The target is a bacterial SMI1/KNR4 family protein.

Target sequence: MKANLRKLVEIGSHHLGPDGARFPEDIVHMAGALHKELEELLALKNGFFVFESALHIFPLGPASEGYDLGPWNSNDLWRAEYGDMAVGSLFFAEDIFGEQFCLREGRVWRFDPETGEYERVATNLEGWARRILQNYEEETGYPLAHAWQETHGRLPLRERLLPKMPFVLGGEYNVENLYAQDAVKGMKSRAYLARQIRDLPDGAQIQFEITDD

Starting minibinder: MSEEDRAALKQFLKSILAVNEEPQVQLYVREFEDGSLVLIIIDIDDGPSFMINIDPDSDVKVDIEDDGDYENFTIEVDGEEYSLRLPKKRSQ

In silico complex, binder last:
């Protein structure tokens, strides 16, 4: 019945969080209709990486490395920087670029950190896992994750690959346009970008005061 | 970032604004509570655009090179280099 989720768990790294971690009530509420499916996934393996770090499933509870699901979805790290764009979503996984997978409106969506926009991915976690497994190179960015790590060494587990020239602004998907950045800092800076793009009319000049201190 | 680097960065950004009379680029700077900065430079005419993250302990180097009718603006953050080429102010 849930063969694709079990396959994803099987090929993943060892678990990142403690066995038997319990979902806090606020996380259950944010996860909505799909909360039991996420609970089942993390009960099989509480957080893990797949495809040479290209896919990251956030753990519940203190992670040995990386970020935890709870803090990741709090207003204390990066979520508040997106304002209303992140409301109504529980972010449970990410690709190599830090594009988020989330539970929203009873479905699984992809969240583009550069724009704050959503793309529907699947009706449930089994469908999401199927899509990942069928096309993991495109869905996770594995080819660039692999190529970058071949020349720069292992990507630290709290970091993602960010574009020097943002993809939404025409940046290329290649190793030369990528650098490693802390995942929280990466989301915060792209939240600022998303707000500037969304709110700025074409041709408008933003006045910025630079103080002499 | 050292006080010297911060001062050089401020002068660098002011120099960009000084040649940006009819805007060639849009420049956004945000400082976060931990002292980190994000610098966003958006080229209006589909030239290169950048998002540059600067940590409080980052090594920042800036340079402005006169290149005839243009100025070349270069910023290096922790070994990563970003370059702009902007026309000098219009003389008409």
């Amino acid at each position: 019945m849930k063969a694709n989720l079990r396959k994803l768990v099987e090929i993943g790294s060892h678990h990142l969080g403690p066995d038997g971690a319990r979902f806090p009530e606020d996380i259950v509420h944010m996860a909505g209709a799909l909360h039991k499916e996420l609970e089942e996934l993390l009960a099989l393996k509480n957080g893990f990486f797949v495809f040479e770090s290209a896919l990251h499933i956030f753990p519940l509870g203190p992670a040995s490395e990386g970020y935890d699901l709870g803090p990741w979805n709090s207003n204390d790290l990066w979520r508040a920087e997106y304002g209303d764009m992140a409301v109504g979503s529980l972010f449970f996984a990410e690709d190599i670029f830090g594009e988020q997978f989330c539970l929203r409106e009873g479905r699984v969506w992809r969240f583009d950190p550069e724009t704050g926009e959503y793309e529907r991915v699947a009706t449930n976690l089994e469908g999401w896992a199927r899509r990942i497994l069928q096309n993991y190179e495109e869905e996770t960015g594995y080819p660039l994750a692999h190529a970058w790590q071949e020349t720069h060494g292992r990507l630290p587990l709290r970091e993602r690959l960010l574009p020097k020239m943002p993809f939404v602004l025409g940046g290329e998907y290649n190793v030369e346009n990528l650098y490693a950045q802390d995942a929280v800092k990466g989301m915060k800076s792209r939240a600022y970008l998303a707000r500037q793009i969304r709110d700025l009319p074409d041709g408008a000049q933003i006045q910025f005061e630079i103080t002499d201190d | 970032m050292s006080e010297e680097d911060r001062a050089a960065l401020k002068q660098f950004l002011k120099s960009i604004l000084a040649v940006n009379e009819e805007p060639q680029v849009q420049l956004y700077v945000r400082e976060f509570e931990d002292g980190s900065l994000v610098l966003i430079i958006i080229d209006i005419d589909d030239g290169p655009s950048f998002m540059i993250n600067i940590d409080p302990d980052s090594d920042v180097k800036v340079d402005i090179e006169d290149d005839g009718d243009y100025e070349n603006f270069t910023i290096e953050v922790d070994g990563e280099e970003y370059s702009l080429r902007l026309p000098k102010k219009r003389s008409q």

All structures and binding outcomes here are computer predictions, not measurements.

## Mutant 1

What happens when the starting binder takes P to G at position 23, F to W at 32 and F to Y at 50?

Result: Computed binding goes up sharply, making this the current lead. On the binder's first strand, W32 reaches target K185 as well as K188; a broad ring may suit their long side chains. Y50, on the third strand, settles against target M165, while loop residue G23 only grazes the target. No single change can be credited.

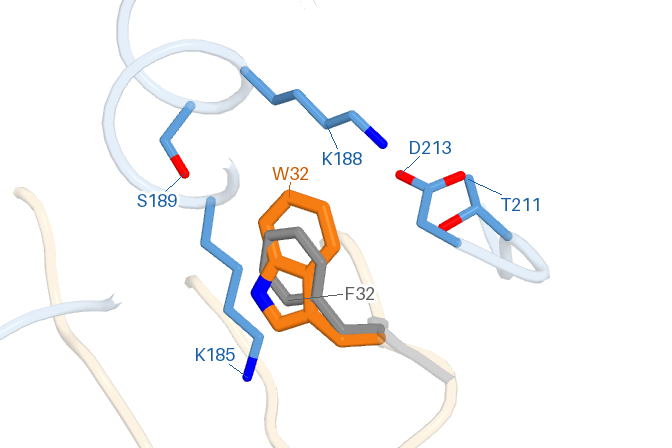
F to W at 32 near target K185 and K188, with the old side chain gray (overlaid on the new pose), the new orange and the target blue. Throughout, dashed lines are the polar contacts of just the one model drawn; the text follows the consensus of the predictions, so the two can differ.

## Mutant 2

How do Q to L at position 26 and S to R at 36 affect binding?

Result: They are expected to hurt badly, leaving no reliable pose. In the lead, strand residues Q26 and S36 touch target P201 and hydrogen-bond to target K185, respectively. Arginine might repel that lysine.

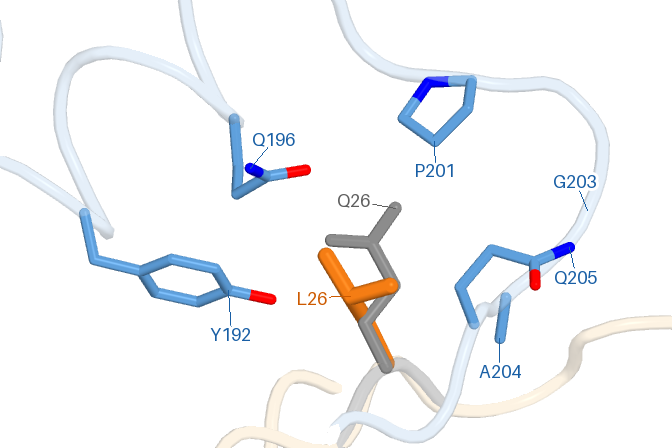
Q to L at 26, overlaid on the earlier pose near target P201.

## Mutant 3

What about L to I at position 17 and M to L at 51?

Result: Computed binding goes up, and both changes are kept. The pose shifts, and helix residue 17 leaves target I206. Position 51, on the third strand, retains its backbone bond to target K164 and contact with R190, but trades L162 and P163 for P166, S189 and L193. Branched leucine may fit this patch well.

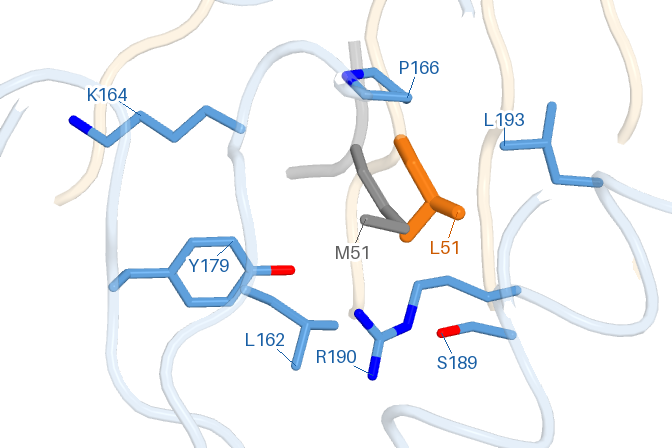
M to L at 51 among target P166, S189, R190 and L193.

## Mutant 4

How does the lead respond to K to I at position 10, I to E at 40 and I to M at 42?

Result: Computed binding plunges, with no dependable pose. The lead's K10 only brushes target D212, but its second strand rests I40 on target Y192 and L193, and I42 on L169. Burying a charge at 40 is a plausible cause.

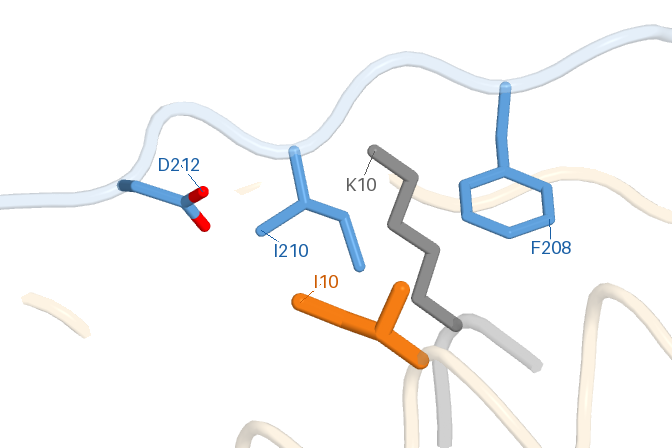
K to I at 10 near target I210 and D212.

## Mutant 5

What follows from V to F at position 38, S to A at 49 and L to H at 51?

Result: A steep drop in computed binding, and an uncertain pose. The lead's V38 and L51 both contact target S189, so rings there may crowd the interface. Its loop residue S49 lies against target L169.

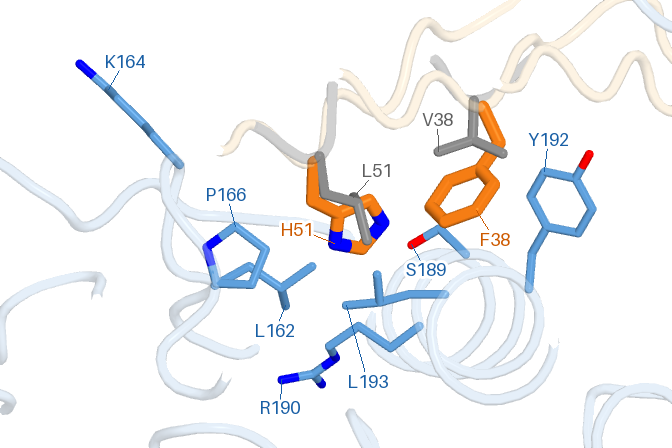
V to F at 38 and L to H at 51, overlaid on the earlier pose near target S189.

## Mutant 6

What do L to E at position 27, R to Q at 30 and V to A at 38 do?

Result: Computed binding holds about level, and the lead stays. Binder Q30 gives up the salt bridge to target E81 but hydrogen-bonds to target R195, replacing a like-charge pairing. The smaller A38 keeps target S189 and loses Y192, while E27 makes only glancing contact. Gains and losses may cancel.

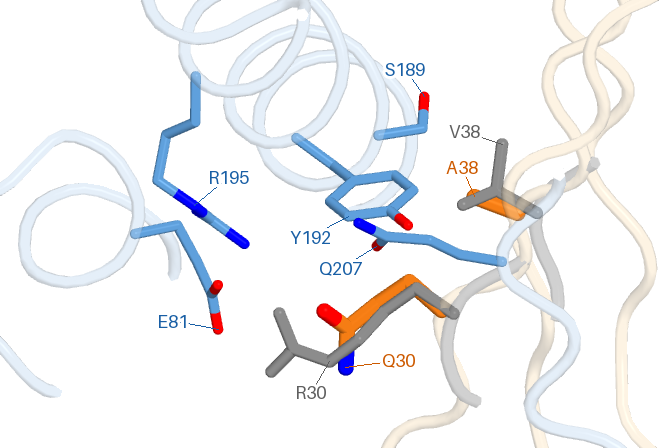
R to Q at 30 and V to A at 38 near target E81, Y192 and R195.

## Mutant 7

Consider L to F at position 9, Y to F at 28, S to A at 49 and D to S at 55. What happens?

Result: Computed binding goes down. Binder F9 gains target I210, F28 swaps target A204 for L200, and A49 stays on L169. In a binder loop, S55 offers target K185 a hydrogen bond in place of a salt bridge, which may account for the decline.

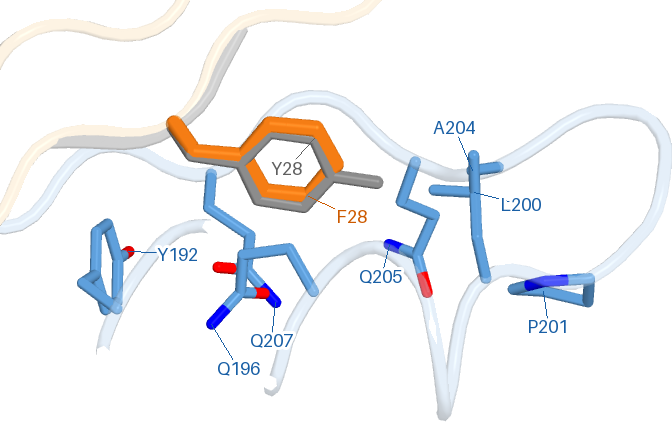
Y to F at 28 near target Y192, Q196 and L200.

## Mutant 8

How do K to I at position 10, L to V at 13 and S to H at 49 fare?

Result: They are expected to hurt considerably. In the binder's helix, I10 grazes target I210 instead of D212, and V13 retains F208. H49 still meets target L169. Binder V29 loses its backbone bond to target Y192, but the contacts hardly explain so large a fall.

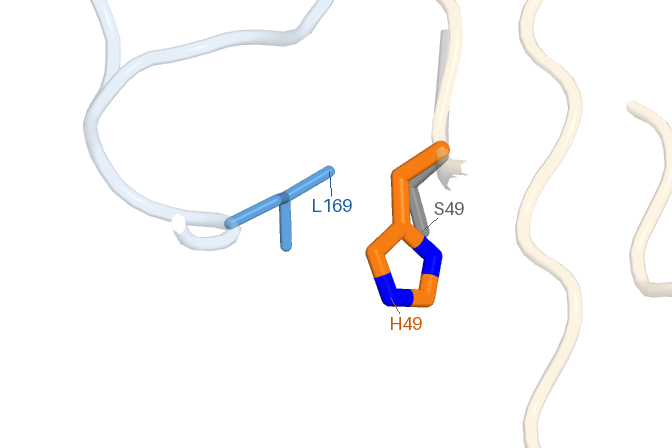
S to H at 49 beside target L169.

## Mutant 9

What if the binder takes L to Q at position 27, R to F at 30, W to Y at 32 and S to W at 49?

Result: Computed binding falls heavily, and no convincing pose emerges. The lead's R30 and W32 both bond with target E81, while L27 has no steady partner. Disturbing those bonds, or forcing tryptophan against target L169, could contribute.

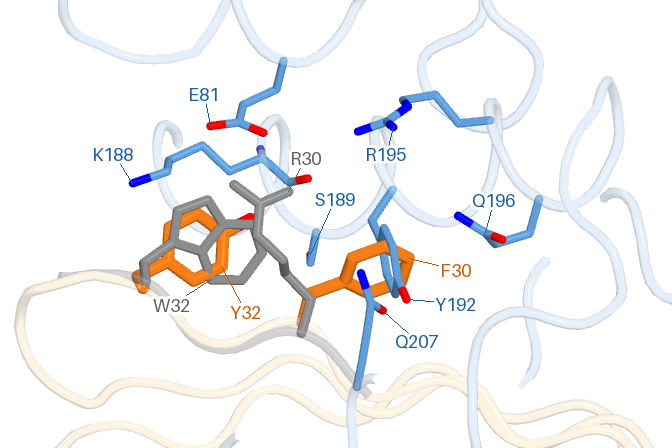
R to F at 30 and W to Y at 32, overlaid on the earlier pose near target E81.

## Mutant 10

What is the effect of R to L at position 30 and L to Y at 51?

Result: The pair is expected to hurt greatly, and the model cannot place the binder reliably. Leucine cannot form the salt bridge to target E81, though mutant 6 manages without it. Like histidine, tyrosine at 51 may fit poorly among target P166, R190 and L193.

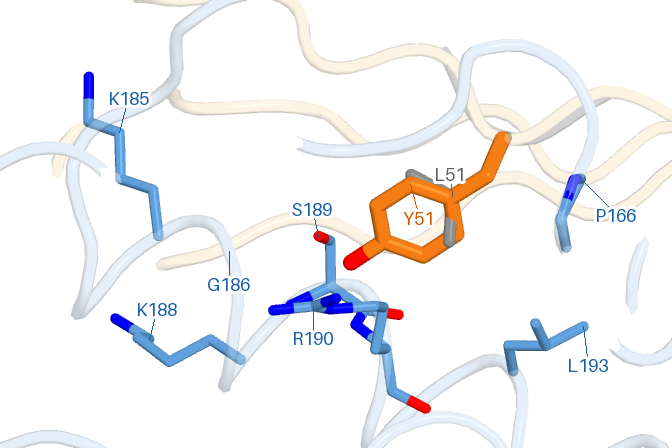
L to Y at 51, overlaid on the earlier pose near target P166 and L193.

## Mutant 11

And R to K at position 30, W to N at 32 and E to K at 80?

Result: Computed binding goes far down, without a trustworthy pose. The lead's E80, on its sixth strand, forms a salt bridge with target K164, so reversing its charge probably brings repulsion. N32 also lacks the ring that covers target K188.

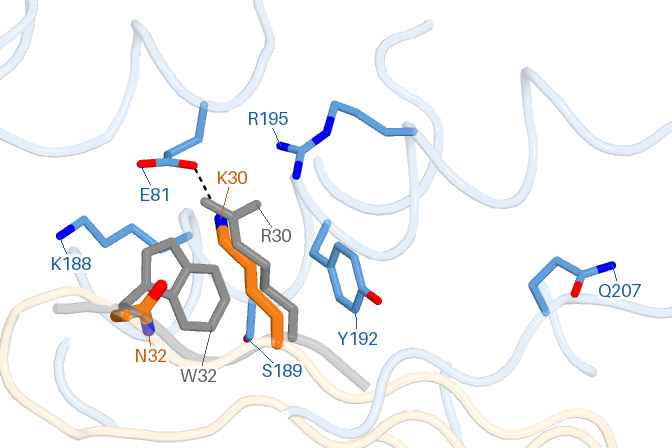
R to K at 30 and W to N at 32 near target E81 and K188.

## Mutant 12

What comes of Y to F at position 28 and W to F at 32?

Result: Computed binding is essentially unchanged, so neither change is kept. Binder F28 still lies on target Y192 and Q196. F32 loses target E81 but keeps K188, suggesting the rings matter more than their polar groups.

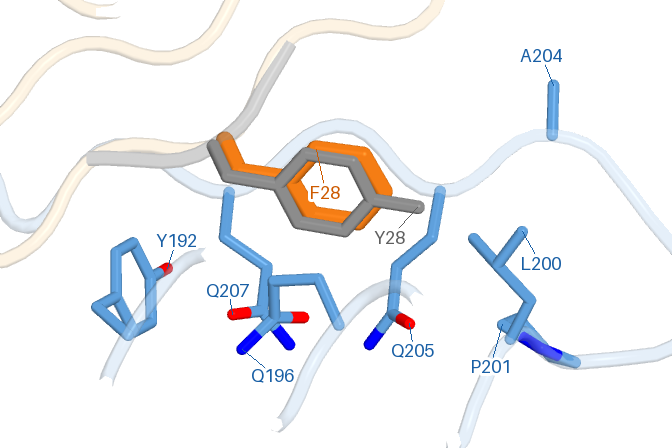
Y to F at 28 beside target Y192 and Q196.

## Mutant 13

How does binding respond to R to N at position 6, L to F at 27, E to F at 31 and I to P at 42?

Result: A large computed loss follows. Binder positions 6 and 31 have no steady target contact before or after, and F27 only skims target I206. P42 loses target L169 and, lacking a backbone NH, may distort the second strand.

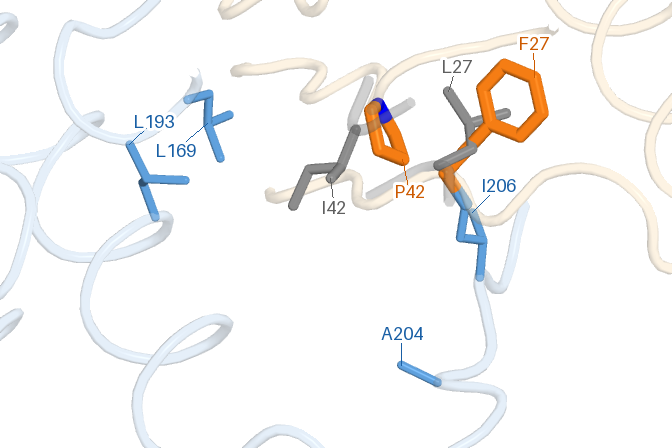
L to F at 27 and I to P at 42, with target I206 and L169.

## Mutant 14

What happens with Y to F at position 28, R to K at 30, L to I at 39 and I to V at 54?

Result: Together they are expected to help, and become the current lead. Binder F28 keeps target Y192 and Q196. K30 stays on Y192, losing both the E81 salt bridge and the unfavorable closeness to R195. Binder N53 and the backbone of V54 gain hydrogen bonds to target K185, while I39 has no steady partner. Less repulsion and added bonding may both contribute.

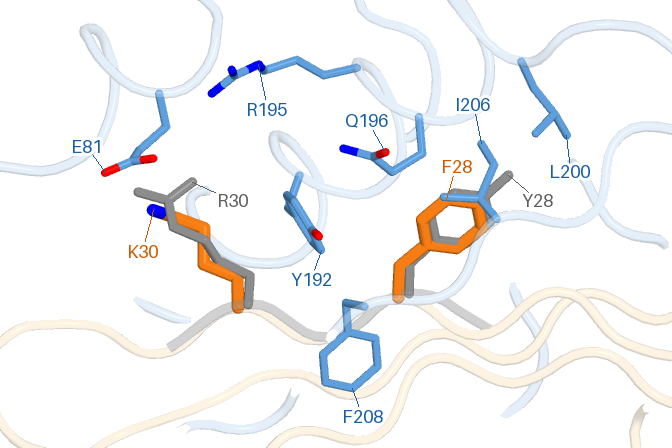
Y to F at 28 and R to K at 30 near target Y192 and R195.

## Mutant 15

What do V to M at position 38 and Y to W at 82 bring?

Result: Computed binding goes down steeply. Binder M38 keeps target S189 and Y192, and W82 adds Y179 to its K164 contact. However, binder V29 and W32 lose hydrogen bonds to target Y192 and E81, respectively, so the extra bulk may displace the first strand.

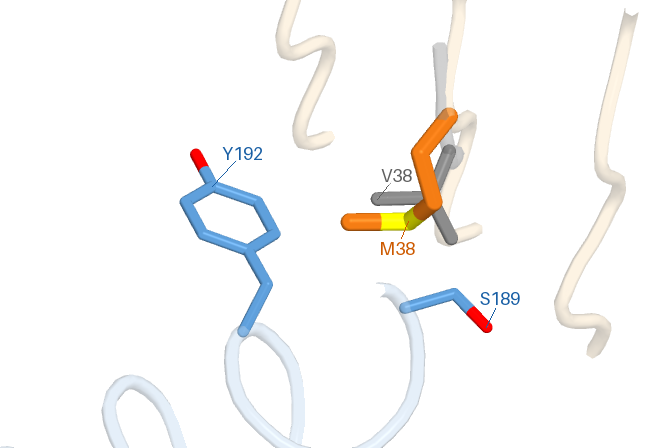
V to M at 38 beside target S189 and Y192.

## What the target wants

Mutant 14 is the best design overall, carrying the changes of mutants 1 and 3 too, and its predicted binding far exceeds the start's.

Final sequence: MSEEDRAALKQFLKSIIAVNEEGQVQLFVKEWEDGSLVIIIIDIDDGPSYLINVDPDSDVKVDIEDDGDYENFTIEVDGEEYSLRLPKKRSQ

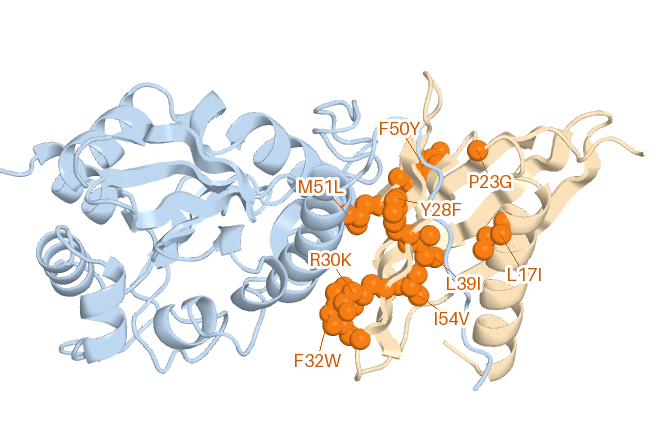
The final complex, with the target pale blue, the binder pale orange and changed side chains as orange spheres.

The predictions favor hydrophobic strand residues against the target helix bearing S189, Y192 and L193: a small side chain at binder position 38, isoleucine at 40 and leucine at 51, whose backbone also bonds to target K164. Aromatic rings suit 28, 32 and 50, facing target Y192, K188 and M165, respectively. Lysine or glutamine is accommodated at 30. Acidic binder residues 55 and 80 complement target K185 and K164, with N53 supplying hydrogen bonds.

The predictions argue against bulk at 38, rings at 49 or 51, charge at 40, proline at 42 and positive charge at 36 or 80. Each was tried alongside other changes, so these cautions remain inferences.